Scientist: The target is sirohydrochlorin cobaltochelatase from Bacillales: MAQRGVLVIAHGSSKPEWVQLVDDAVSRVRLDLPVEVGYLEMVPGRAIVDAIQSLRRRGVDEIIAVPLFVSSGSTHIEEIGYFLGVIAKPRLSFEEKPIPLEIPVHYTPAMDGHPLIGEIVTERARKLSQRPEEEVVVLVGHGSEVPGFREKWEEGANQLAAQVQRALGFRQAVYASLHPDHLHEVVRTWSAQHRVLVLPLFLSEGYFTKKVIPSKLAGLEYVYSGETYLPHPLISRWIEEMVRDAIGQSRRAPSAATQ

The starting nanobody, numbered sequentially along its chain, is: QVKLQESGGGLVQPGGSLRLSCASSVPVSSLSVMGWYRQAPGKQRELVAGINRRGTKYYADSVKGRFTISRDDAKNTVFLQMNSLTTEDTAVYYCNAGELYGGATEYYWGQGTQVTVSS

Folding the sequences together gives this model.
Amino acid sequence: MAQRGVLVIAHGSSKPEWVQLVDDAVSRVRLDLPVEVGYLEMVPGRAIVDAIQSLRRRGVDEIIAVPLFVSSGSTHIEEIGYFLGVIAKPRLSFEEKPIPLEIPVHYTPAMDGHPLIGEIVTERARKLSQRPEEEVVVLVGHGSEVPGFREKWEEGANQLAAQVQRALGFRQAVYASLHPDHLHEVVRTWSAQHRVLVLPLFLSEGYFTKKVIPSKLAGLEYVYSGETYLPHPLISRWIEEMVRDAIGQSRRAPSAATQ
Amino acid sequence: QVKLQESGGGLVQPGGSLRLSCASSVPVSSLSVMGWYRQAPGKQRELVAGINRRGTKYYADSVKGRFTISRDDAKNTVFLQMNSLTTEDTAVYYCNAGELYGGATEYYWGQGTQVTVSS
């Protein structure tokens, strides 16, 4: 009888408070399954392979891997999927071989434009808004210089923009990336005639939300708190939904060709 | 601030080889990623190869098997060995480095070095 376990994968950071925000969100996940966090780097003893070993010691023989990443446009998503052996034809060609895992792994989507993420962003926008029909929301995300990955950022961010605009009736909601650098020009253009709310599509506060974004907007009029996805209880609910969706898809197994 | 200096570009015949170098003003072992991008006339800049701090090396499909990225920590330098060059490899090649801050990466770019493949 299969014992499923959950592997939440996050980037990691040398900043303990970053790691604590992730650990807190994962600790509030309400699933009747073993749950472990694996960090891609910078958290000694808590790498992805360490988390897999911990799950295996707890009797897990099937893993649901949930990438705690803002966007599928991160090259880390593809690297992790390749490393875990769940991407057959990655867009990038890797030199290193996948980990020889002995058990099935199911890799869920990243956050992207998921409706629960849209609720977080809408909540952040509501706190800044005064008259939404006269305001423009600019969602700022990291983006990517890599073709294919850039488009994934745009797709997810545009889905969030549409959700936020519809939810509160904003005059417009748009995405601006940092890579390529579109943020200054987008905000300059809209702020000439509208109150502009700038909302970061970032997991947690840090260098980018506190220094980079304000620096790129120097001299412009805009409204910005720097409030990010974490902390928020809906991140824990999002993890739960990704796991439940993966279990549901597993029971409705794909064609025999995938067996 | 990270400063990057490329070298090794030039003119080469089809089938030939070049080795590009990128010297870093900071230890390359401290950077989360280093790599090479290229931009041909009238095209968007594209990834060529990368090497991250974990030692993972990755390539665009168009150069896999012909190009090799490597890192020399003692010299603070990243190399791109380019073999079996074709006219499609003609471009300005840019060194790129990333510094990780709280799950997001700040990128630094070199000024570029021209590679021209022509008979």

Colleague: All structures and outcomes here are computed, with each effect coming from a comparison of predicted interfaces rather than a measurement.

Scientist: Tell me plainly whether Leu100→Phe, in CDR3, is predicted to help or harm binding.

Colleague: Neither, really. Leu100 rests against the target's His11 and Met42, while phenylalanine keeps only His11. The binder's Ala104 also picks up the target's His142. A bigger hydrophobic side chain seems to offer no net advantage, so leucine stays.

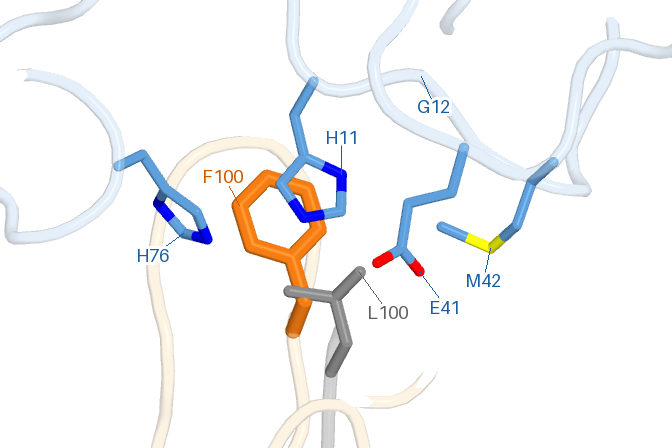
Leu100→Phe near the target's His11, Met42 and His76, with the old side chain gray, the new one orange and target residues blue. In every panel, a dashed line is a polar contact in that particular model; some don't hold up in repeat predictions, and the text doesn't count them.

Scientist: What's the predicted verdict on Arg54→Leu, in CDR2?

Colleague: Unfavorable: much weaker modelled binding. Arg54 lies against the target's Leu40 and forms salt bridges with Glu41 and Glu79. With leucine, the binder has no reliable placement, so there are no new contacts to interpret. Presumably an uncharged side chain cannot replace those links to the acidic patch. Arginine stays.

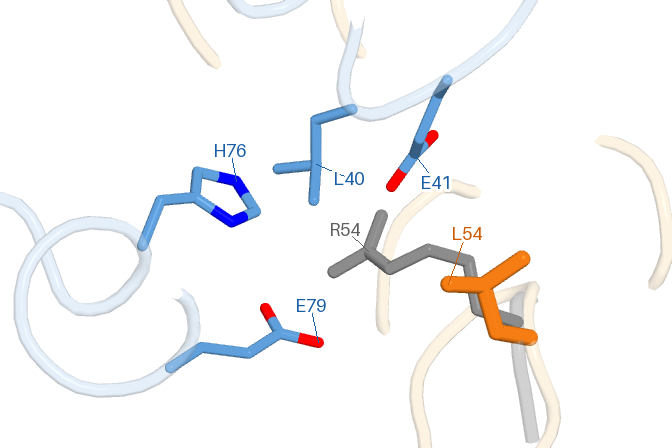
Arg54→Leu beside the target's Leu40, Glu41 and Glu79.

Scientist: In the model, does Tyr101→Phe, in CDR3, tighten or loosen the complex?

Colleague: Neither; the modelled complex is about as tight. Tyr101 leans on the target's Tyr207, and phenylalanine reaches Phe208 as well. Elsewhere, the binder's Glu106 loses its hydrogen bond to Tyr207, and its Tyr37 leaves the target's Val146. The hydroxyl at 101 looks dispensable, but the substitution isn't kept.

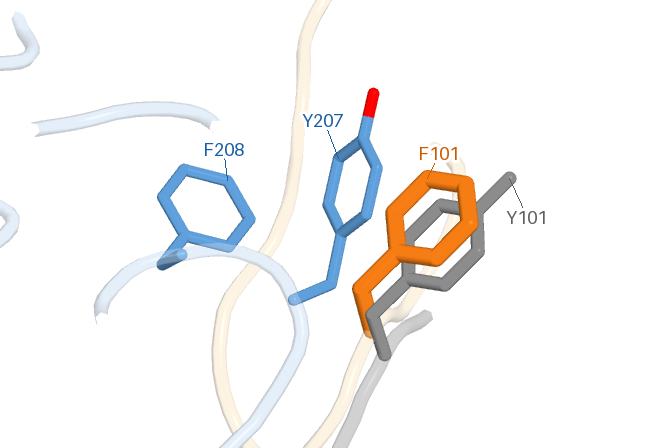
Tyr101→Phe with the target's Tyr207 and Phe208.

Scientist: Is Leu100→Asp expected to help or harm?

Colleague: It helps, with a large predicted gain. Where leucine made nonpolar contact with the target's His11 and Met42, aspartate stays against His11 and hydrogen-bonds to both it and His76. Histidines can donate hydrogen bonds to a carboxylate, which neither leucine nor phenylalanine can accept. That plausibly outweighs the like charge of the target's nearby Glu41 and the loss of the binder's Tyr37 contact with Val146. This variant becomes the running best.

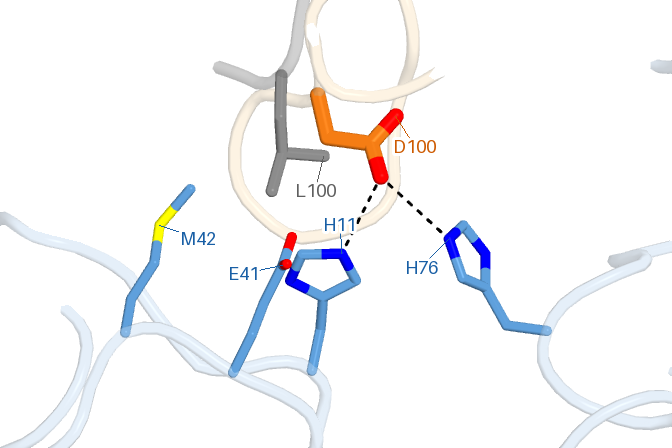
Leu100→Asp among the target's His11, Glu41, Met42 and His76.

Scientist: With Asp100 in place, what's the verdict on Tyr107→His, also in CDR3?

Colleague: Indifferent: no real change in predicted binding. Tyr107 sits against the target's His179, which the smaller histidine only grazes. Other contacts reshuffle: the binder's Tyr37 gains a hydrogen bond to Glu145, while its Lys57 loses backbone hydrogen bonds to Glu95 and Glu96. The changes may offset one another, and tyrosine stays.

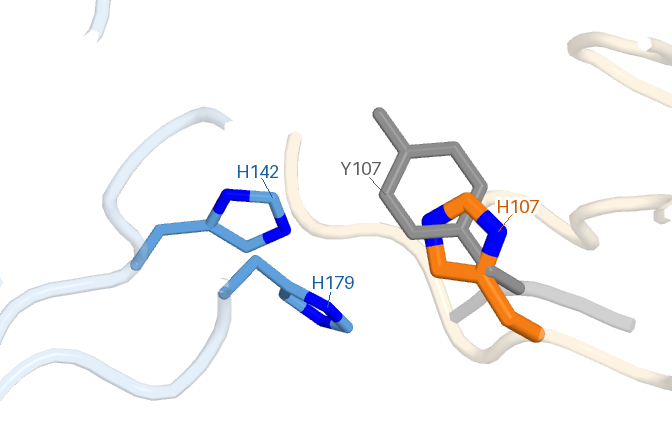
Tyr107→His near the target's His142 and His179.

Scientist: Does Arg54→Lys tighten or loosen the modelled complex?

Colleague: It loosens it greatly. The positive charge remains, yet the prediction cannot settle on a bound arrangement. Arginine's broad guanidinium group can hydrogen-bond in several directions, and lysine's shorter side chain with its single amino group may be unable to span the target's Glu41 and Glu79. Taken with leucine, this suggests that shape matters along with charge. We keep Arg54.

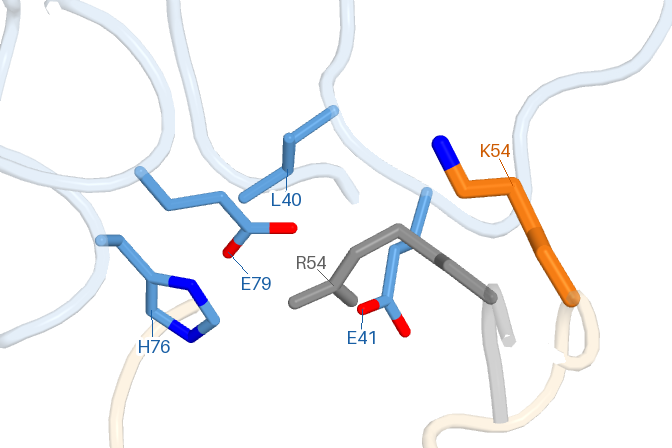
Arg54→Lys with the target's Leu40, Glu41 and Glu79.

Scientist: Next door in CDR2, does Gly55→Thr help or harm predicted binding?

Colleague: Neither, to speak of. Glycine only brushes the target's Glu96, and threonine does the same. The loop apparently has room for a small branched side chain but offers it no useful partner, so glycine remains.

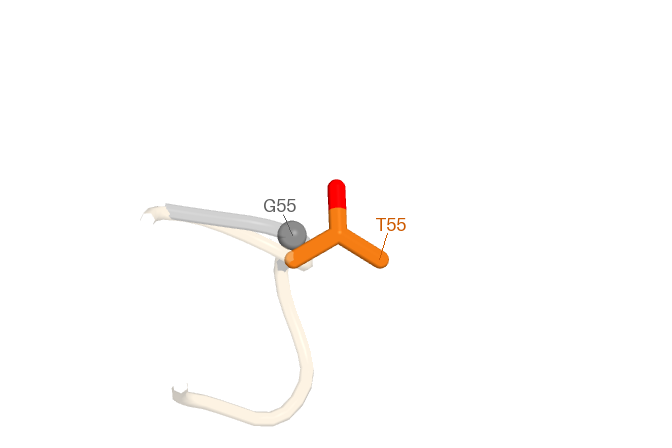
Gly55→Thr, with no target residue close enough to be drawn.

Scientist: How does the prediction judge Tyr59→Arg, at the end of CDR2?

Colleague: Indifferent: binding is about the same. Tyr59 pairs its backbone with that of the target's Ser93 and hydrogen-bonds to Glu95. Arginine preserves the backbone pairing and forms a salt bridge with Glu95, but the binder's Lys57 loses its own bridge to that glutamate. One bridge seems simply to replace another, and the running best is unchanged.

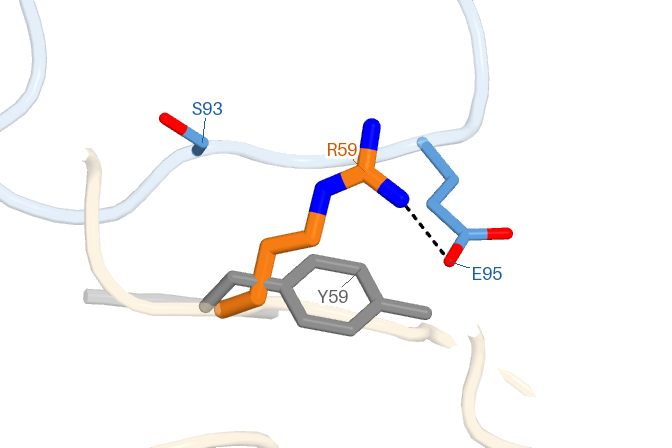
Tyr59→Arg alongside the target's Ser93 and Glu95.

Scientist: In the model, does Ala104→Leu, in CDR3, tighten or loosen things?

Colleague: Neither; the modelled complex holds about as well. Alanine already touches the target's His142, Phe202 and Phe208, and leucine meets the same residues, while the binder's Asp100 stops resting against His11. This largely aromatic site accepts extra bulk without evidently rewarding it. Alanine stays.

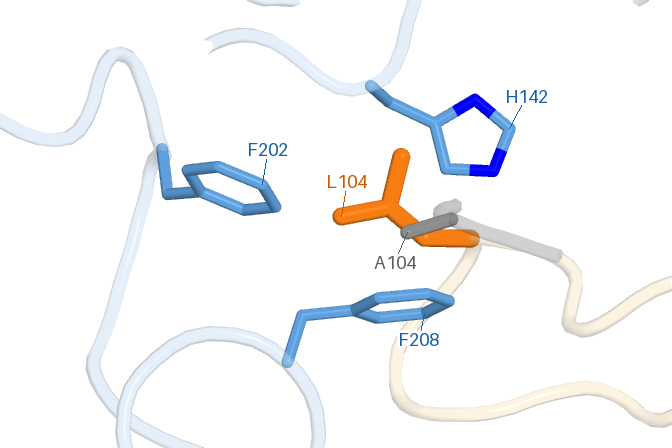
Ala104→Leu by the target's His142, Phe202 and Phe208.

Scientist: Would Tyr59→Asp be expected to help or harm?

Colleague: It helps, and the predicted gain is large. Tyrosine's bonds to the target's Ser93 and Glu95 give way to a hydrogen bond from Asp59's backbone to Arg91. The rest of CDR2 shifts too. Lys57 gives up its backbone bonds to Glu95 and Glu96 and pairs with Ser93, Thr56 trades Phe83 for Leu92, and Arg54 settles against Glu79 and Phe83. Nearby, the binder's Asp61 forms a salt bridge with Arg91.

Scientist: Why would one side chain do all that?

Colleague: Tyrosine and arginine can both bond to the target's Glu95, whereas aspartate would repel it. That may nudge this strand into a better alignment, closer to the positive Arg91. It is only an inference, since Asp59 shows no salt bridge of its own. This variant is the new running best, carrying Asp59 and Asp100.

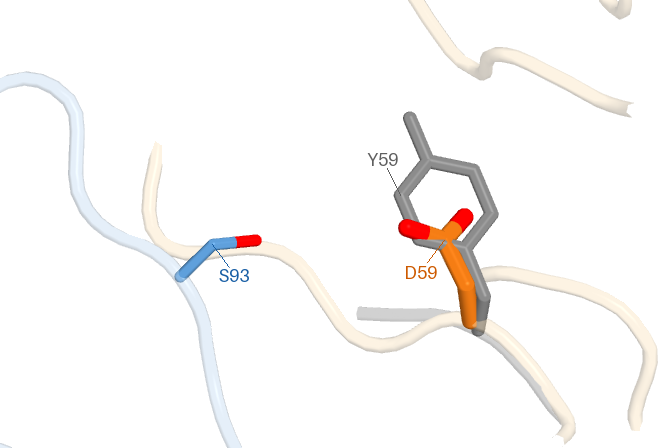
Tyr59→Asp near the target's Ser93, with the old binder laid onto the new pose.

Scientist: What's the predicted verdict on Asn52→Asp, in CDR2?

Colleague: Unfavorable: far weaker binding in the model. Asn52 hydrogen-bonds to the target's Glu79, and with aspartate no trustworthy complex emerges. The two side chains are nearly the same shape, but aspartate replaces a hydrogen-bond donor with a negative charge facing another carboxylate. That is the likely cause, and asparagine stays.

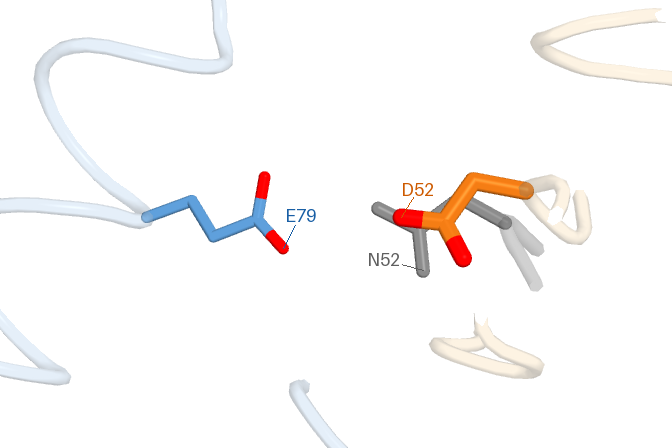
Asn52→Asp next to the target's Glu79.

Scientist: Does Tyr101→Leu tighten or loosen the predicted complex?

Colleague: It loosens it considerably. In the running best, Tyr101 lies against the target's Tyr207 and Phe208, whereas leucine finds no consistent partner. The binder's Tyr58 also loses Arg91 and Pro147. Since phenylalanine is tolerated in the earlier design, the position probably needs the reach and flat face of an aromatic ring. Tyr101 is retained.

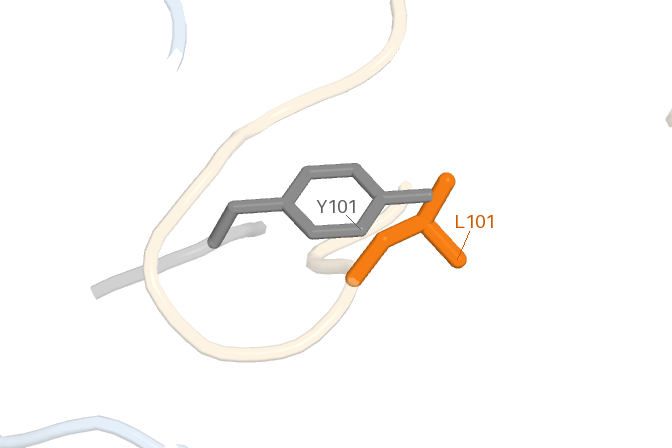
Tyr101→Leu, with the old binder laid onto the new pose and no target residue near enough to draw.

Scientist: Does Asp100→Ser help or harm, by the prediction?

Colleague: It harms, plainly though less severely. In the current arrangement, Asp100 touches the target's Met42 and remains near Glu41, without its earlier histidine hydrogen bonds. Serine only skims His11 and Met42, and the binder's Tyr58 again loses Arg91 and Pro147. Serine may be too small here, but the contacts don't fully explain why aspartate is preferred. It stays nonetheless.

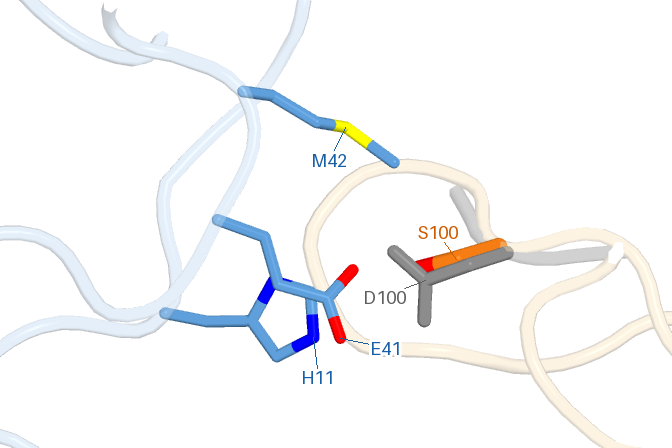
Asp100→Ser near the target's His11, Glu41 and Met42.

Scientist: And the computed verdict on Gly103→Glu, in CDR3?

Colleague: Indifferent: predicted binding hardly changes. Glycine makes glancing contact with the target's His11 and Gly12. Glutamate reaches His11, Phe69 and Val70 and hydrogen-bonds to Val70's backbone, while neighboring CDR3 residues gain contacts with His11 and His142. The cost of partly burying a charge may cancel those additions. Glycine stays.

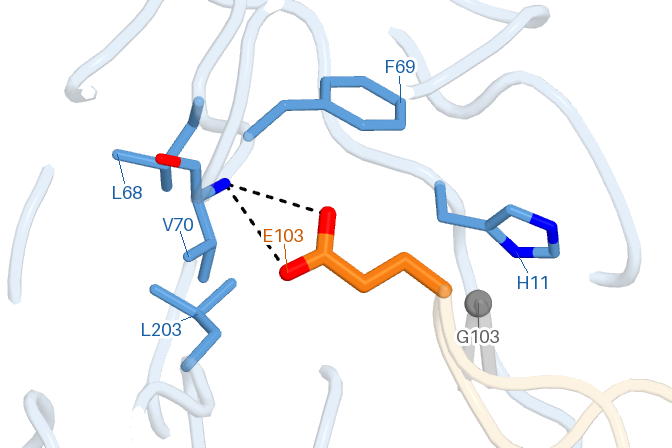
Gly103→Glu with the target's His11, Phe69 and Val70.

Scientist: Which design is best overall?

Colleague: The one with Tyr59→Asp/Leu100→Asp, which has a confidently modelled interface and is predicted to bind much more strongly than the start: QVKLQESGGGLVQPGGSLRLSCASSVPVSSLSVMGWYRQAPGKQRELVAGINRRGTKYDADSVKGRFTISRDDAKNTVFLQMNSLTTEDTAVYYCNAGEDYGGATEYYWGQGTQVTVSS

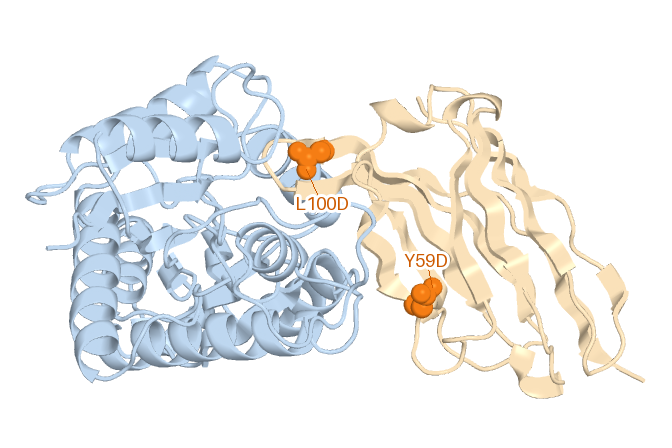
The final complex, with the target pale blue, the binder pale orange and the side chains from Tyr59→Asp/Leu100→Asp as orange spheres.

Scientist: So what does this target want from a binder?

Colleague: The predictions favor a CDR2 matched to the target's acidic patch: arginine at 54 bridging Glu41 and Glu79, and a neutral hydrogen-bond donor, asparagine, at 52 facing Glu79. They favor aspartate at 59, with the strand aligned along the target's Arg91 to Ser93. In CDR3, they favor aspartate at 100, near the target's His11 and Met42, and an aromatic ring at 101 against Tyr207 and Phe208.

Binder positions 55, 103, 104 and 107 tolerate the substitutions tried, with no predicted benefit even where contacts are added. The changes to avoid are lysine or leucine at 54, aspartate at 52, serine at 100 and leucine at 101.